Scientist: The target is a DUF1841 domain-containing protein from unclassified Candidatus Rokubacteria, possibly a single domain of it: MRYDPEAAPDPVKWLAMTEADRLAVVLRHHRSVKHYAGSPQLHAAIHVTVETQLAERHPAATDAMNRLIADGLRRHEALHAIGSVVAAEMFEIVKSKRTHDPEAYSRKLQSLTATAWRAGDGE

The starting binder is a nanobody: QVQLVESGGGLVQAGDSLRVSCAGSGFTFSLALVGWFRQAPGKEREFVASILGGDRTDYADSVRGRFTISRDNAESMMYLQMNSLKPEDTAVYYCAALLLRLGGLSSFSVEMYWGQGTQVTVSS

Here is the predicted structure of the unmutated complex.
């Protein structure tokens, strides 16, 4: 399967892939960017997390994607916006030594807007 | 088997610098958010710093501007450069790693791992 972040992958094919295969196709896409800073593997893992939530029709993630697209973001930009909420949850789990909080996560997704994302320059 | 091993602790004087290191094994280091915690005698373990990627970091207010976290994914290492050390920085310093699990029904699952700690003592 070839991954293009601007086109939603077929959910049946995506969910049938192993996690290693999902990571591999996302990494292949991101390796084309010469100035990728930080951890390309962790960035790709966050992409895989968001794409899997969308393929499983996670309510808050799906609503955020639809809203961000309607507000004019490209799909790849919207993936980064949703991915920033995944990253924020990871930082909070570490800082507070707590487990994942699905309701807090969903509330942060519900508060995403294209305007706020563009003003922050994205991830 | 996930392992985190701290090193580089020791006894220093107030105002000195010290660098502590963490080596990770048994997992893909680059897939983790990694960080440092510390525990002073009689106190609870507290957050010091964490790093996701190059410039994506977080610091406790008490160390901001004095401590710098960094990572070397090729060597599976994380570092904490501690400058302008104070007696209040005396603690056992623990390495921590949060791994993003990509499997299962829920796509958001994480696991947290801890090292054994390294002692840092700052004398006045």
């Amino acid at each position: 399967m070839r991954y293009d972040p601007e086109a939603a992958p077929d959910p049946v094919k995506w969910l049938a892939m192993t996690e290693a295969d999902r990571l591999a196709v996302v990494l292949r896409h991101h390796r084309s960017v010469k100035h990728y800073a930080g951890s390309p593997q962790l960035h790709a893992a966050i992409h895989v997390t968001v794409e899997t939530q969308l393929a499983e029709r996670h309510p808050a993630a799906t609503d955020a994607m639809n809203r961000l697209i309607a507000d004019g973001l490209r799909r790849h930009e919207a993936l980064h916006a949703i991915g920033s909420v995944v990253a924020a949850e990871m930082f909070e789990i570490v800082k507070s030594k707590r487990t994942h909080d699905p309701e807090a996560y969903s509330r942060k997704l519900q508060s995403l807007t294209a305007t706020a994302w563009r003003a922050g320059d994205g991830e | 088997q996930v392992q985190l091993v701290e090193s580089g602790g020791g006894l220093v004087q107030a105002g000195d610098s010290l660098r502590v290191s963490c080596a990770g094994s048994g997992f893909t280091f680059s897939l983790a958010l990694v960080g440092w915690f510390r525990q002073a005698p009689g106190k609870e373990r507290e957050f010091v710093a964490s790093i996701l990627g190059g410039d994506r970091t977080d610091y406790a207010d008490s160390v901001r501007g004095r401590f710098t976290i960094s990572r070397d994914n090729a060597e599976s290492m994380m570092y904490l450069q501690m400058n302008s050390l104070k007696p209040e920085d005396t603690a056992v310093y623990y390495c921590a790693a949060l791994l993003l699990r990509l499997g299962g029904l829920s796509s958001f699952s994480v696991e947290m791992y801890w090292g054994q700690g390294t002692q840092v003592t700052v004398s006045s």

Where does it sit?

Colleague: On a mostly helical surface. Numbering each chain sequentially, the target offers a hydrophobic patch around Met90, Phe91 and Val94, flanked by Lys95 and Lys97, and another stretch around Gln41, Leu42 and Ala45. All three binder CDRs and several framework residues take part. Every structure and outcome here is a computed estimate that only experiments could confirm.

Scientist: What does p.Thr28Ile do? That CDR1 threonine has no steady contact with the target.

Colleague: Predicted affinity is about the same, so the baseline stays. Isoleucine only grazes target Gln41, probably too peripheral a contact to matter.

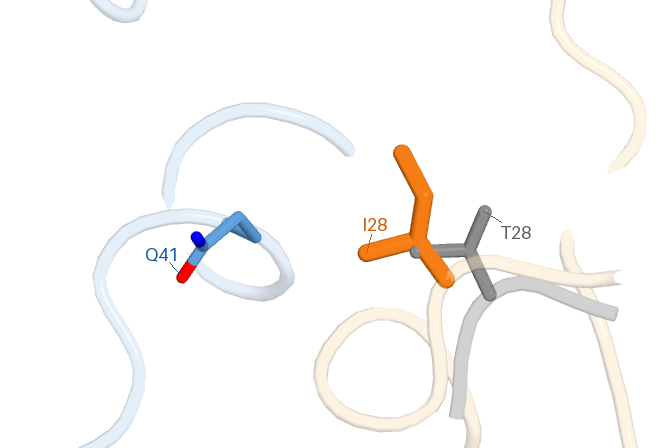
The p.Thr28Ile site beside target Gln41, with the old side chain gray, the new one orange and target residues blue. Dashes in these pictures mark polar contacts in a single prediction; some don't hold up in repeat predictions, and the text doesn't count them.

Scientist: And p.Ser50Arg/p.Gly54Ala/p.Gly103Ile? Ser50 rests against target Phe91, while Gly54 and Gly103 skim target Gly38 and Glu19, respectively.

Colleague: That ranks far lower, with no reliable model of the complex. Arginine may be too bulky beside Phe91, but this step cannot separate the three mutations.

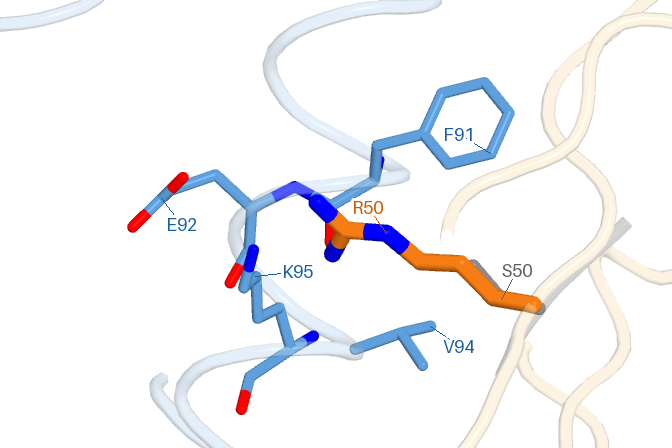
The p.Ser50Arg mutation overlaid on the earlier pose, near target Phe91, Val94 and Lys95.

Scientist: What about p.Ser50Asp alone, at that same CDR2 contact with Phe91?

Colleague: It is predicted to be very harmful, and the binder's placement becomes uncertain. Burying a carboxylate against hydrophobic surface is likely costly, even with target Lys95 nearby.

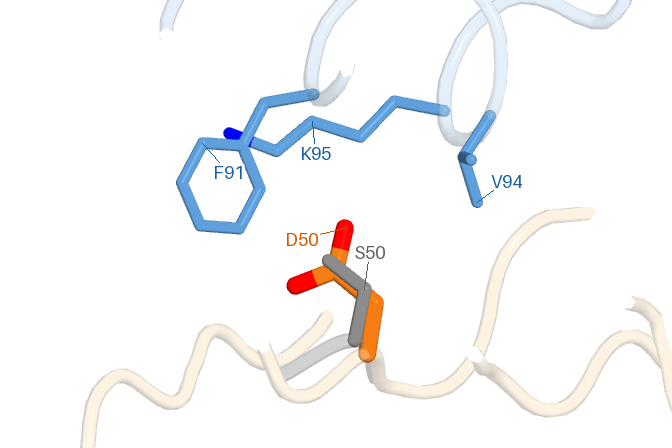
The p.Ser50Asp site with target Phe91, Val94 and Lys95.

Scientist: How does p.Gly54Asn fare, where the CDR2 glycine just brushes target Gly38?

Colleague: It is predicted to be harmless, but no better, and is not kept. Asparagine lies against Gly38 and hydrogen-bonds to its backbone. Binder Leu52 gains target Ala87, and binder Arg56 meets Phe91 as Ser50 eases away. An exposed hydrogen bond may add little, since water makes similar ones.

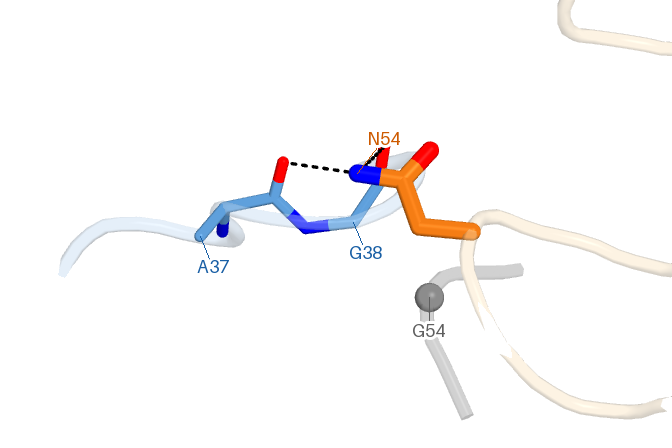
The p.Gly54Asn site with target Ala37 and Gly38.

Scientist: And p.Gly54Glu, replacing the same glycine near Gly38?

Colleague: Predicted affinity is higher, and this becomes the baseline. Glutamate packs against Gly38, with the same shifts at binder Leu52, Arg56 and Ser50. Binder Ser30 loses its backbone hydrogen bond to target Ser39, and binder Leu100 leaves target Ile46. The loop edge seems to accommodate polar side chains, but the contacts don't explain why glutamate beats asparagine.

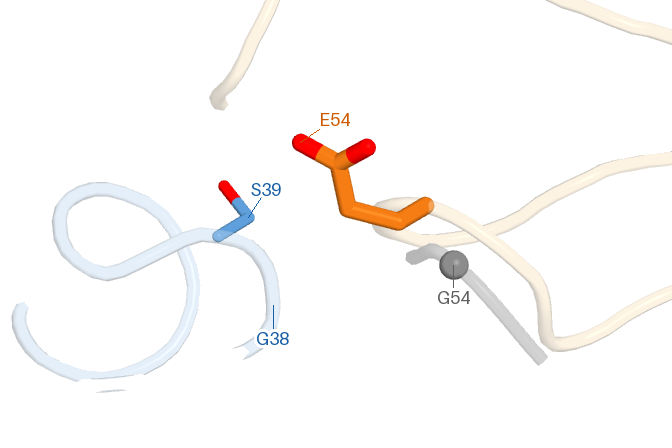
The p.Gly54Glu site with target Gly38 and Ser39.

Scientist: What happens with p.Leu52Phe? That CDR2 leucine now nestles among target Leu42, Ala87 and Phe91.

Colleague: The design ranks far lower and has no dependable pose. Phenylalanine is hydrophobic too, but its rigid ring probably does not fit the space leucine fills.

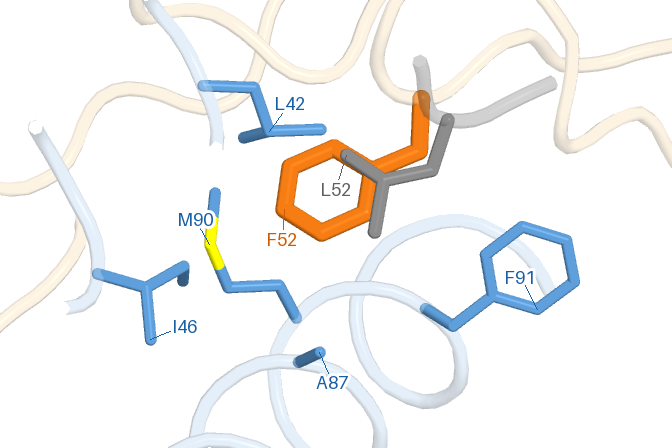
The p.Leu52Phe site among target Leu42, Ala87, Met90 and Phe91.

Scientist: And p.Leu102Lys in CDR3? Leucine packs against target Glu19, Ala45 and Val48, and makes a backbone hydrogen bond with target Arg22.

Colleague: That is predicted to destabilize the complex. Lysine holds no steady contact, even with the acidic Glu19. The spot seems to reward nonpolar packing, while a charged tip prefers water.

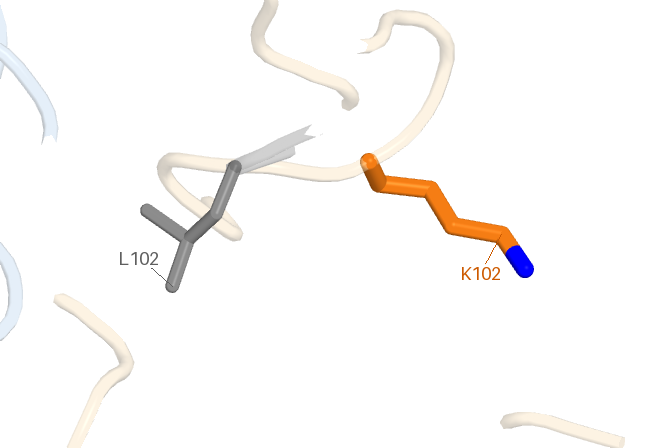
The p.Leu102Lys site, with the old binder overlaid on the new pose and no target residue close enough to draw.

Scientist: What of p.Ser30Gly/p.Gly53Trp/p.Leu100Val? Ser30 hydrogen-bonds to target Gln41, Gly53 lightly touches target Ser39 and Leu42, and Leu100 lies against target Ala45 and Met90.

Colleague: Predicted affinity is much lower, and no convincing arrangement emerges. Losing the hydroxyl, crowding position 53 or shortening the leucine could each contribute.

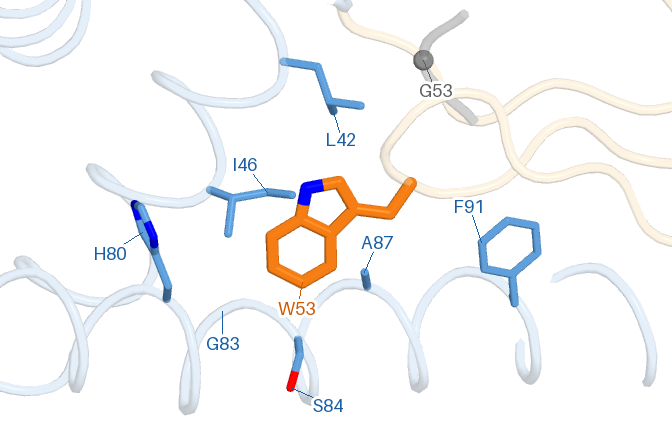
The p.Gly53Trp mutation overlaid on the earlier pose, near target Leu42, Ile46, Ala87 and Phe91.

Scientist: How about p.Leu31Ile, where the CDR1 leucine leans on target Gln41?

Colleague: It is predicted to be helpful and joins Glu54 in the baseline. Isoleucine keeps Gln41 and also reaches target Leu42 and Ala45. The two side chains are the same size, so branching nearer the backbone probably suits this helix face better.

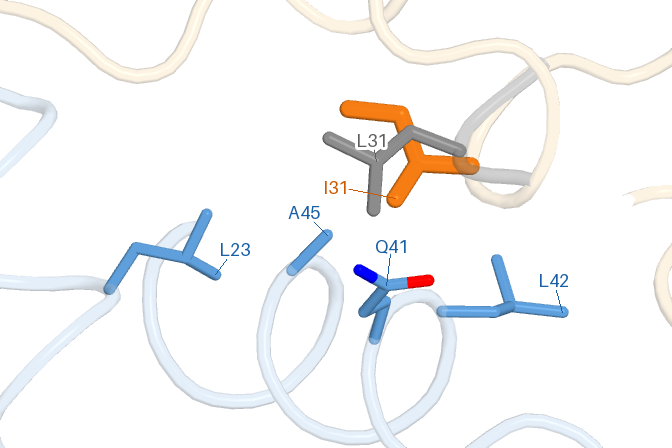
The p.Leu31Ile site with target Leu23, Gln41, Leu42 and Ala45.

Scientist: Then p.Ile31Pro/p.Leu52Ser/p.Leu102Ile? Ile31 has those contacts, Leu52 still meets Leu42, Ala87 and Phe91, and Leu102 has added target Leu23 to its earlier partners.

Colleague: Together they rank far lower, without a trustworthy pose. Proline constrains the backbone, serine gives up hydrophobic bulk, and isoleucine changes the shape. Packing may suffer at any of these sites.

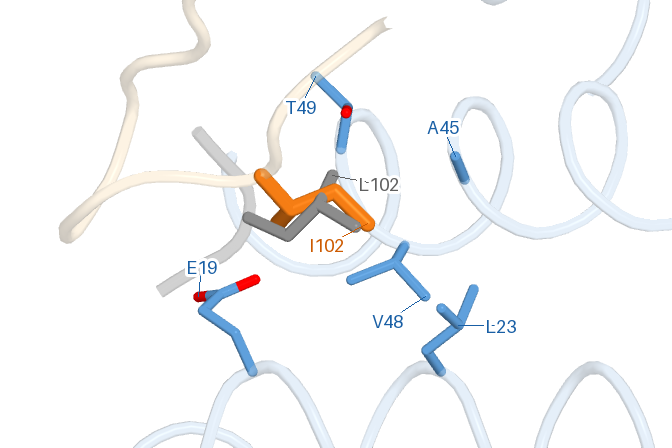
The p.Leu102Ile site with target Glu19, Leu23, Ala45 and Val48.

Scientist: What about p.Thr28Ile/p.Leu99Val/p.Leu105Thr? Thr28 and Leu99 have no steady target partners, and Leu105 in CDR3 grazes target Glu56.

Colleague: The set is predicted to stabilize the complex, and all three enter the baseline. Ile28 skims target Leu23 and Gln41, Val99 has no lasting contact, and Thr105 brushes target Leu15, Thr52 and Glu56. New backbone hydrogen bonds link binder Leu102 to target Glu19 and binder Gly104 to target Arg22, so CDR3 may sit better. No single mutation earns the credit, and Ile28 alone makes no clear difference in the starting design.

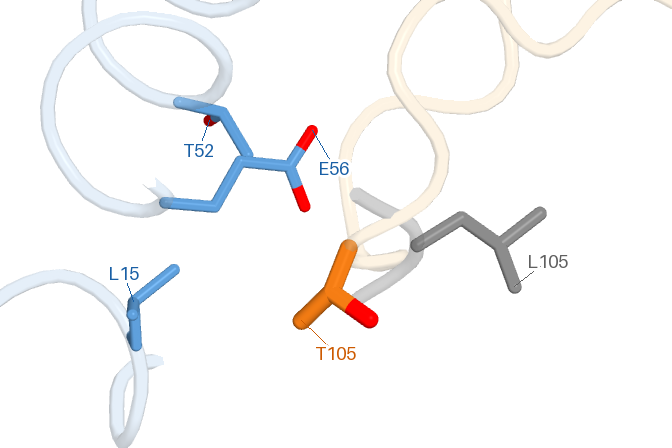
The p.Leu105Thr site with target Leu15, Thr52 and Glu56.

Scientist: And p.Gly53Arg/p.Tyr59Phe/p.Leu98Val? Gly53 and Tyr59 make glancing contact with target Leu42 and Lys95, respectively, while Leu98 covers target Met90, Ile93 and Val94.

Colleague: Predicted affinity is far lower, and the pose is unresolved. Valine may fall short of the hydrophobic patch, or arginine may crowd position 53. Both bulky replacements of Gly53 come with other mutations, so that remains a suspicion.

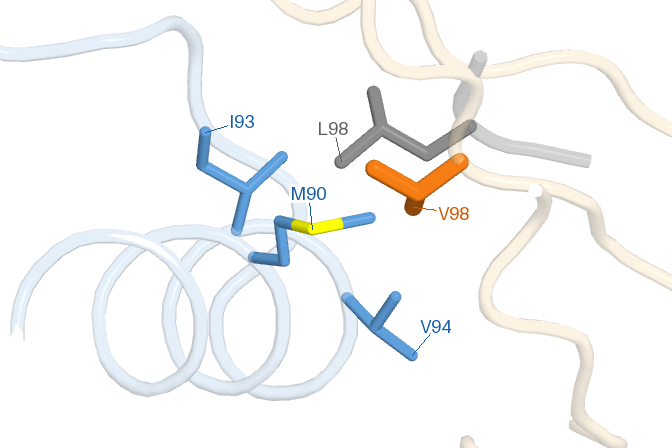
The p.Leu98Val site with target Met90, Ile93 and Val94.

Scientist: What does p.Leu52Val do to the leucine's fit against target Leu42, Ala87 and Phe91?

Colleague: It is predicted to be strongly harmful, leaving no credible placement. Since both smaller valine and larger phenylalanine fare badly, this pocket seems to select for leucine's size and shape.

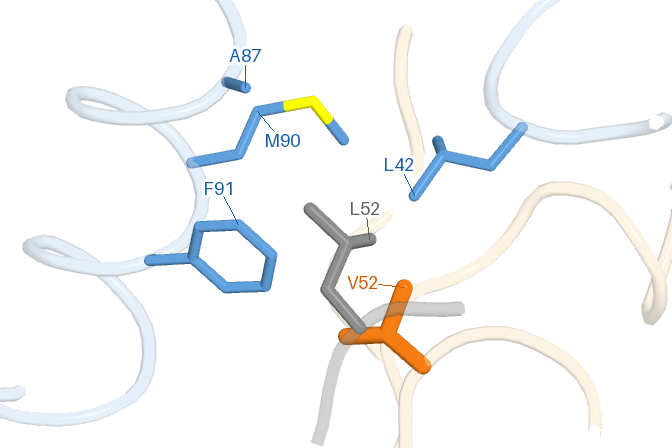
The p.Leu52Val site among target Leu42, Ala87, Met90 and Phe91.

Scientist: And p.Ser50Ile? The serine now makes only faint contact with target Phe91 and Val94.

Colleague: It ranks much lower. Isoleucine does pack against Val94, and binder Phe108 gains target Thr49 and Met90. But binder Phe47 loses Val94, and binder Leu52 loses Leu42 and Ala87. Extra bulk probably displaces its neighbors. With the arginine and aspartate results, this suggests position 50 needs to stay small and uncharged.

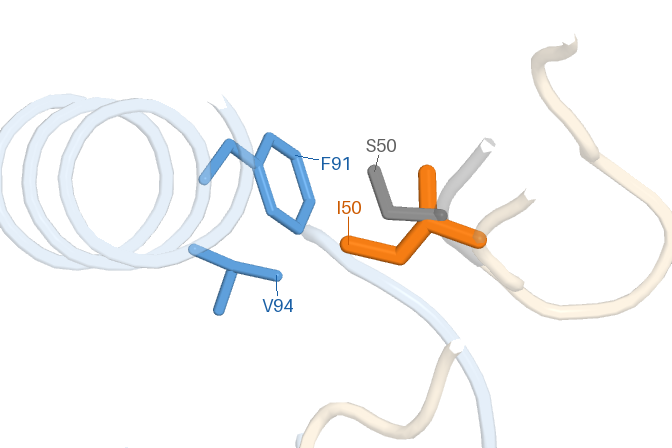
The p.Ser50Ile site with target Phe91 and Val94.

Scientist: How does p.Val34Leu fare? That CDR1 valine has no steady target contact.

Colleague: The ranking is essentially unchanged, and the baseline stays. Leucine finds no stable partner on the target either, which probably explains the indifference.

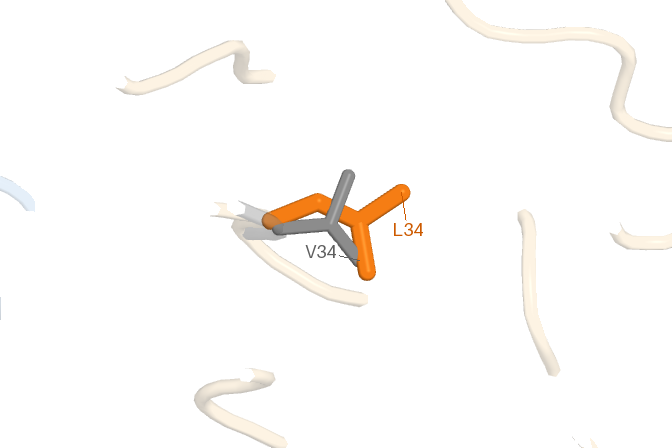
The p.Val34Leu site, with no target residue close enough to draw.

Scientist: Which design is best overall?

Colleague: The one carrying p.Thr28Ile/p.Leu31Ile/p.Gly54Glu/p.Leu99Val/p.Leu105Thr. Its predicted affinity is far higher than at the start, and its interface is confidently modelled: QVQLVESGGGLVQAGDSLRVSCAGSGFIFSIALVGWFRQAPGKEREFVASILGEDRTDYADSVRGRFTISRDNAESMMYLQMNSLKPEDTAVYYCAALVLRLGGTSSFSVEMYWGQGTQVTVSS

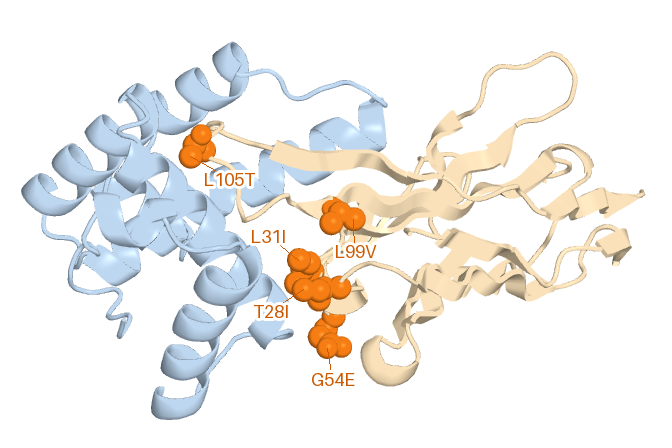
The final complex, with the target pale blue, the binder pale orange and the side chains that differ from the start as orange spheres.

Scientist: So what does this target want from a binder?

Colleague: The predictions favor closely fitted hydrophobic side chains. Binder Leu33, Phe37, Phe47, Leu98, Leu100 and Met112 cover the target's Met90 to Val94 patch, while binder Asp58 forms a salt bridge with target Lys95 and binder Phe108 sits against target Val86 and Tyr105. These roles rest on modelled contacts rather than isolated mutations.

The clearest preferences are leucine at binder position 52, isoleucine at 31, a small uncharged residue at 50, nonpolar leucine at 102 and glutamate at 54. They come with a CDR3 backbone that hydrogen-bonds to target Glu19 and Arg22. The predictions argue against resizing Leu52, putting charge at 50 or 102 and, less certainly, adding bulk at 53. A new contact seems to be of little use if it displaces the packing around it.